# Mutations in an antibody Fv modelled against gacY

The target is Rho GTPase-activating protein gacY of Dictyostelium discoideum: APLEDVINRPDNPGEIPVLFEKGIAYLSRRGLQVEGLFRLSGANSQIKSLRQGFDQGEDVDLEDVEDVHTVAGLLKLYLRELPSPLFPFDLYSSFIEISKGEQTKPQKVESLKLLLSLLPPANKALSKHLFKFLGKVIENSSVNKMNSVNLSIVFAPNLLKDKEGNVMDAVADAQFVNQVVQLILDNINILF

The starting Fv, numbered sequentially along each chain, is: VH: QVQLVQSGAEVKKPGSSVKVSCKASGGTFSDYAMNWVRQAPGQGLEWIGQIIPIFGTANYNAKFQGRVTITVDKSTTTAYMELSSLRSEDTAVYFCARGPYYDFDSGYFDYWGQGTTVTVSS VL: DIQMTQSPSSLSASVGDRVTITCKASQDISSYVAWYQQKPGKAPKFLIYAASSLQSGVPDRFSGSGSGTDFTLTISSLQPEDFATYFCQQYDSYPYTFGQGTKLEIK

All structures and effects described here come from computation, not from experiment.

1. The first candidate is heavy F104Y+D105W. Heavy F104 lies against target I47, G73, K76, L77 and R80, and heavy D105 forms a salt bridge with that arginine. Once both mutations are in, predicted affinity is far lower. The tyrosine keeps only target I47 and L77, and the tryptophan finds no steady partner. Lost packing and lost charge pairing may both contribute.

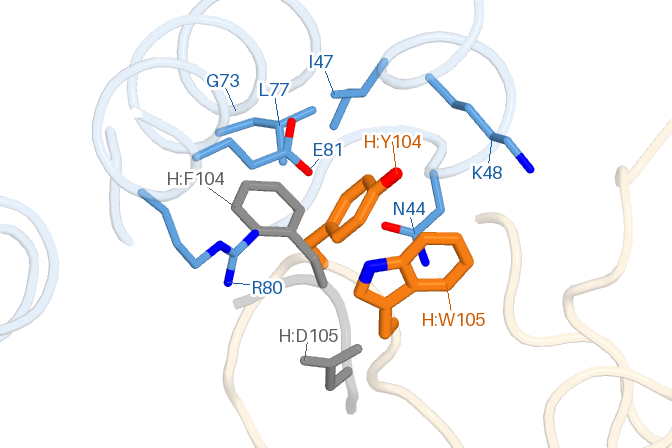
Heavy F104Y+D105W is shown with target I47, L77 and R80, with old side chains gray, new ones orange and target residues blue. Throughout, dashed lines are the polar contacts of just the one model drawn; the text goes by what most predictions agree on, which may be fewer bonds.

2. Heavy I52Y+D105W replaces an isoleucine without steady target contact and the aspartate paired with target R80. Predicted affinity worsens greatly. Heavy Y52 grazes target R39, heavy W105 meets target N44, K48 and L77, and heavy F104 loses target I47. The new packing apparently fails to repay what is lost.

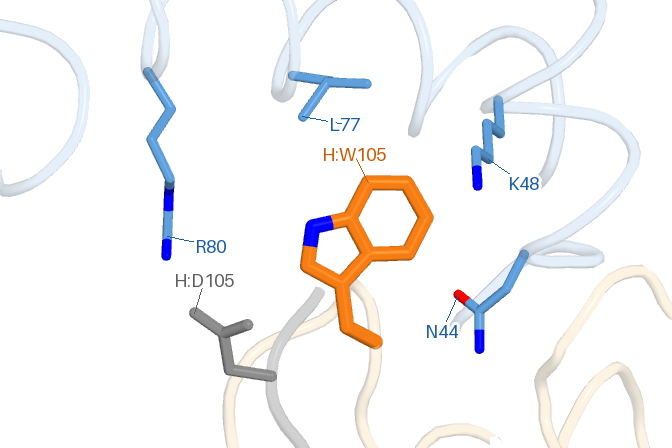
Heavy D105W is shown with target N44, K48, L77 and R80.

3. Heavy D105W+Y108W+Y111P changes the same aspartate and two tyrosines that have no steady target contact. The variant is predicted to be probably affinity-lowering. Of the new residues, only heavy W105 engages the target, at L77. The pose shifts and heavy D103 loses its salt bridge to target K76, perhaps because CDR-H3 is reshaped.

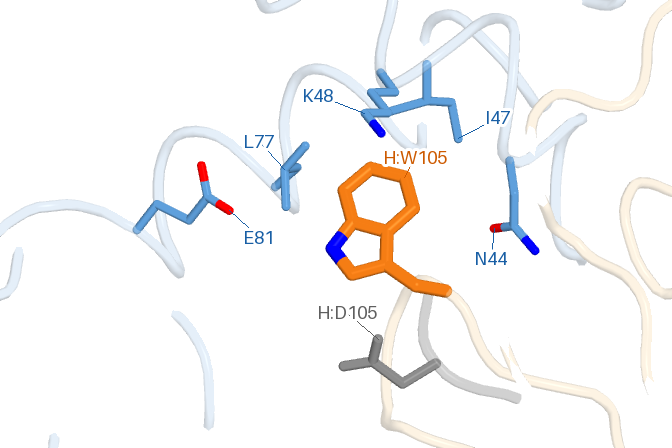
Heavy D105W is shown with target N44, K48 and L77, the old binder laid onto the new pose.

4. Heavy D31Y+N59E+D105W comes with light S93R. Beforehand, heavy D31 has no steady partner, heavy N59 touches target L40, heavy D105 pairs with target R80, and light S93 touches target A43. With these mutations, predicted affinity is higher, and the candidate becomes the baseline. Heavy Y31 reaches target A174, light R93 adds a hydrogen bond to target S45, and heavy E59 retains target L40. Heavy W105 touches the same residues as in candidate 2, suggesting that its companions matter, though none is isolated.

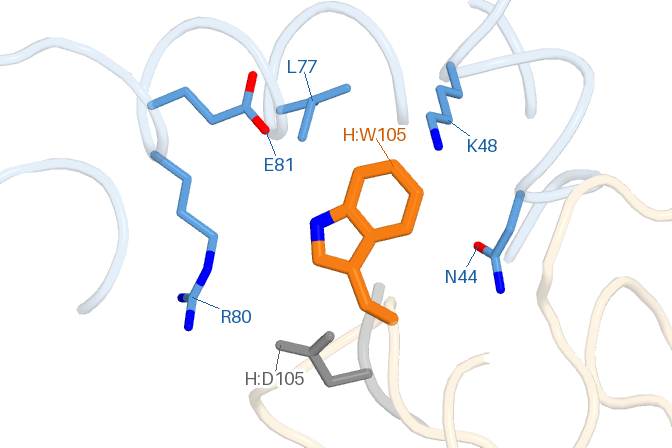
Heavy D105W is shown with target N44, K48, L77 and R80.

5. Heavy F104T + light S31D replaces a ring resting on target K76, L77 and R80 and a serine skimming target K48. Predicted affinity is maintained, and the baseline stays. Heavy T104 keeps a backbone hydrogen bond to target N44, touches target S41 and hydrogen-bonds to target K76, while light D31 forms a salt bridge with target K48. Polar gains may offset lost packing.

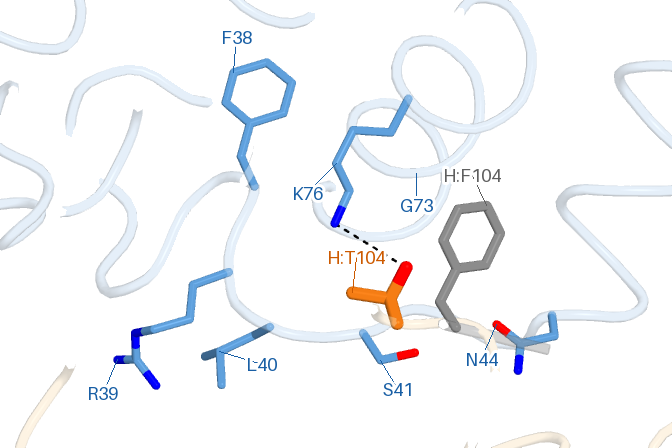
Heavy F104T is shown with target S41, N44 and K76.

6. Heavy Y31H alters the ring lying on target A174. The variant is predicted to be affinity-lowering. Histidine keeps that contact, but heavy E59 loses target L40, heavy W105 loses target L77, and light Y32 loses target S45, despite gains elsewhere in CDR-H3. The larger, less polar tyrosine probably suits this nonpolar helical patch better.

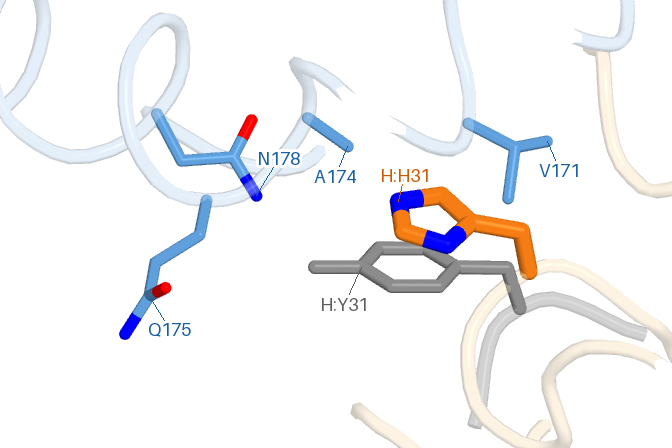
Heavy Y31H is shown with target V171 and A174.

7. Heavy T57E + light S31D replaces a threonine hydrogen-bonded to target R39 and the serine near target K48. Once both are in, predicted affinity is higher, making this the baseline. Heavy E57 rests against target R39 without the hydrogen bond, close to the like-charged target E35. Target K48 gains a salt bridge from light D31 and a hydrogen bond from light S30. Acids beside these basic residues plausibly help, but light S31D brings no net gain in candidate 5, so neither mutation earns sole credit.

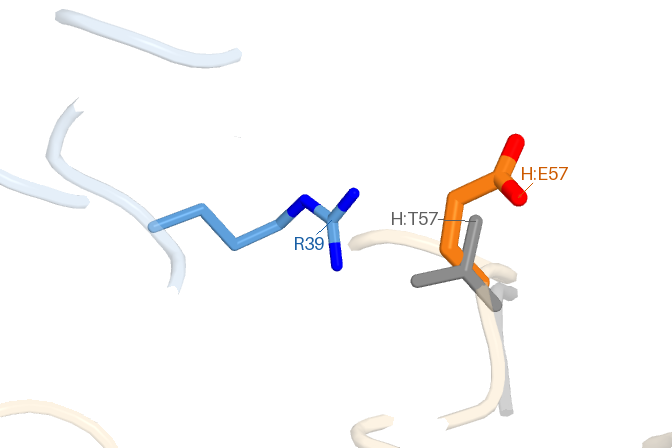
Heavy T57E is shown with target R39.

8. Heavy F104T + light L54R changes two residues without steady target contact in this baseline. Predicted affinity holds about level, and neither mutation is kept. Heavy T104 hydrogen-bonds to target S41 and K76, while light R54 remains unengaged. Heavy T28 and Y31 lose target V171 and A174, possibly cancelling the gain.

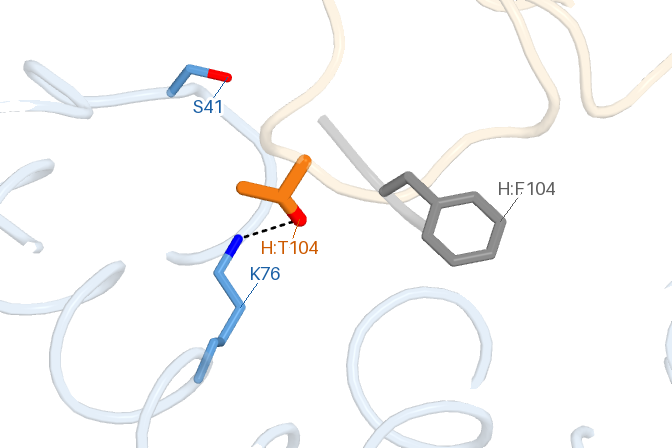
Heavy F104T is shown with target S41 and K76, the old binder laid onto the new pose.

9. In heavy T28I+I52Y+E59N, the outgoing threonine touches target V171, the isoleucine has no steady partner, and the glutamate brushes target L40. The variant is predicted to be affinity-preserving and is not adopted. Heavy I28 still meets target V171, heavy N59 settles against target L40, and heavy Y52 is unengaged. The interface seems little changed.

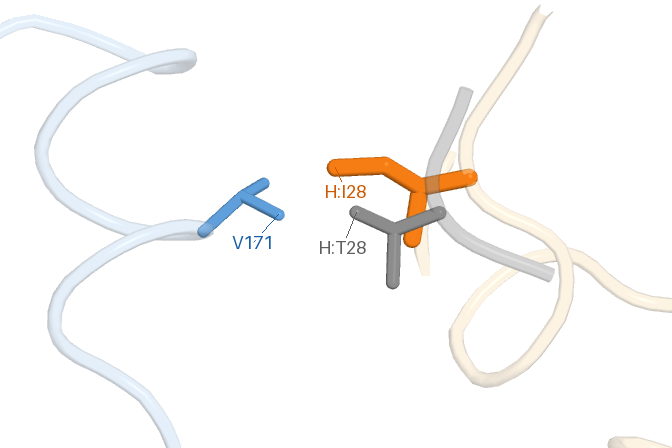
Heavy T28I is shown with target V171.

10. Heavy G27Y+I52Y+E59N+F104T replaces residues of which only the glutamate even brushes the target, at L40. With these in place, predicted affinity is essentially unchanged, and the baseline stands. Heavy N59 contacts target L40, heavy T104 grazes target R80, and neither new tyrosine engages. Light D31 loses its bridge to target K48, perhaps balanced by new heavy-chain contacts with target M168, D169 and V171.

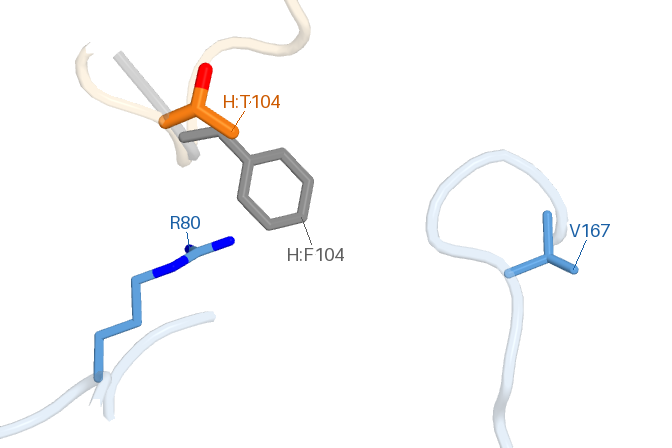
Heavy F104T is shown with target R80 and V167.

11. Heavy Q50Y replaces a glutamine lacking steady target contact. Predicted affinity is maintained, and the mutation is set aside. The tyrosine only skims target L40. Other contacts appear, including a salt bridge from heavy E59 to target R39, so the contacts do not explain the level result.

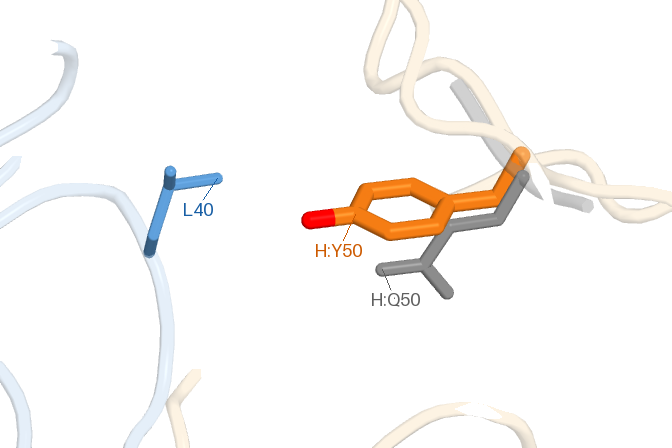
Heavy Q50Y is shown with target L40.

12. Light Y32H alters a ring lying against target N44 and K48. The variant is modelled as affinity-lowering. Histidine keeps both contacts and hydrogen-bonds to the lysine, but light S30 loses its own bond there, and light Y91 and D92 each lose one to target N44. Tyrosine probably supports this surrounding network better.

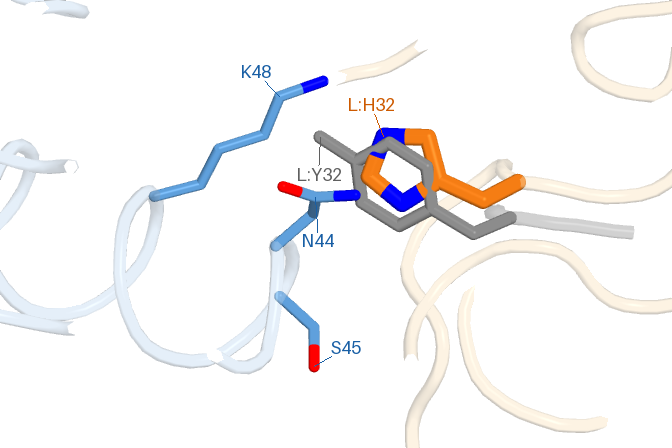
Light Y32H is shown with target N44, S45 and K48.

13. Heavy G27Y+Q50Y+I52Y+F104Y changes four residues without steady target contact. Once they are in, predicted affinity is slightly higher, and this becomes the baseline. Of the new tyrosines, only heavy Y50 even grazes the target, at L40. Any benefit is probably indirect: heavy Y31 gains target V171, heavy E59 pairs with target R39, and heavy Y102 hydrogen-bonds to target N178.

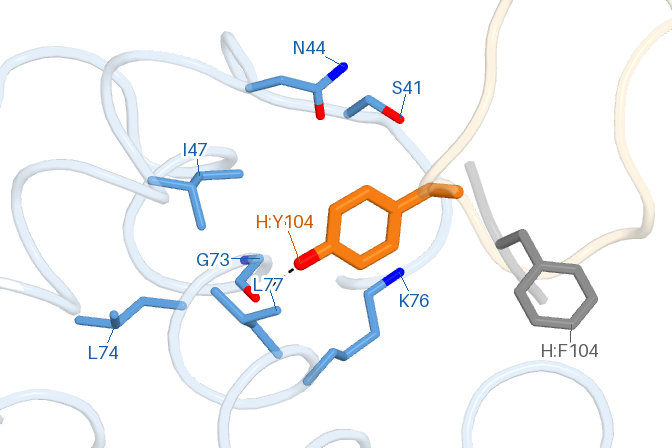
Heavy F104Y is shown with target I47, K76 and L77.

14. Light S30Y replaces a serine that touches target S45 and hydrogen-bonds to target K48. Predicted affinity stays about the same, and the baseline is retained. The ring lies against both residues, but the lysine loses that hydrogen bond and its bridge to light D31. Added packing may compensate for the polar losses.

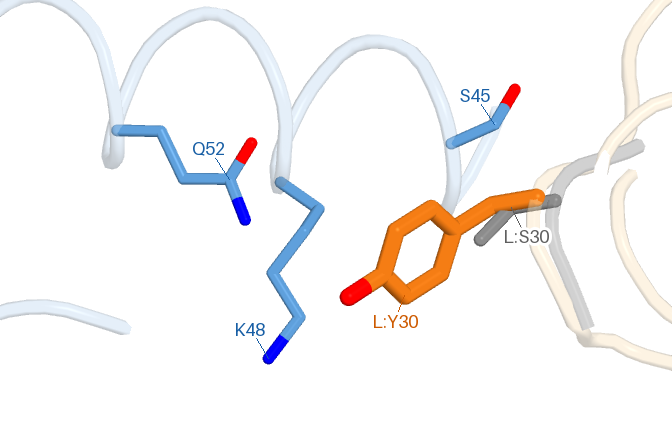
Light S30Y is shown with target S45, K48 and Q52.

The best design is candidate 13, with a confidently modelled interface and predicted binding far better than at the start. It carries heavy G27Y+D31Y+Q50Y+I52Y+T57E+N59E+F104Y+D105W and light S31D+S93R.

Its sequence is: VH: QVQLVQSGAEVKKPGSSVKVSCKASGYTFSYYAMNWVRQAPGQGLEWIGYIYPIFGEAEYNAKFQGRVTITVDKSTTTAYMELSSLRSEDTAVYFCARGPYYDYWSGYFDYWGQGTTVTVSS VL: DIQMTQSPSSLSASVGDRVTITCKASQDISDYVAWYQQKPGKAPKFLIYAASSLQSGVPDRFSGSGSGTDFTLTISSLQPEDFATYFCQQYDRYPYTFGQGTKLEIK

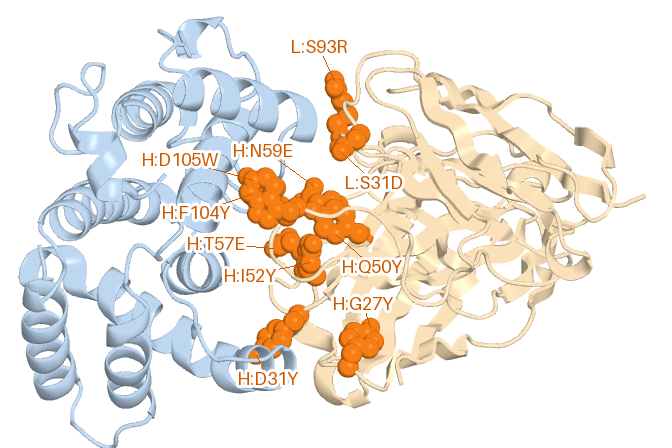
The final complex is shown with the target pale blue, the binder pale orange and side chains that differ from the start as orange spheres.

The predictions favor nonpolar and aromatic side chains on the target's helices: heavy Y31 on target V171 and A174, and heavy I54, F55 and Y102 around target I153, V154 and P157. Heavy W105 covers target I47, K76, L77 and R80, but it depends on context, since three of the four candidates introducing it fare worse or probably worse.

They also favor acidic residues at heavy 57 and 59 beside target R39 and at light 31 beside target K48, although these are tested only in combinations. Light Y91, D92 and R93 supply hydrogen bonds to target N44 and S45, with light Y32 lying alongside. Heavy 52 and 104 tolerate substitution in the later baselines. The models argue against histidine in place of tyrosine at heavy 31 or light 32, and against judging a mutation by its own new contacts while overlooking those its neighbors lose.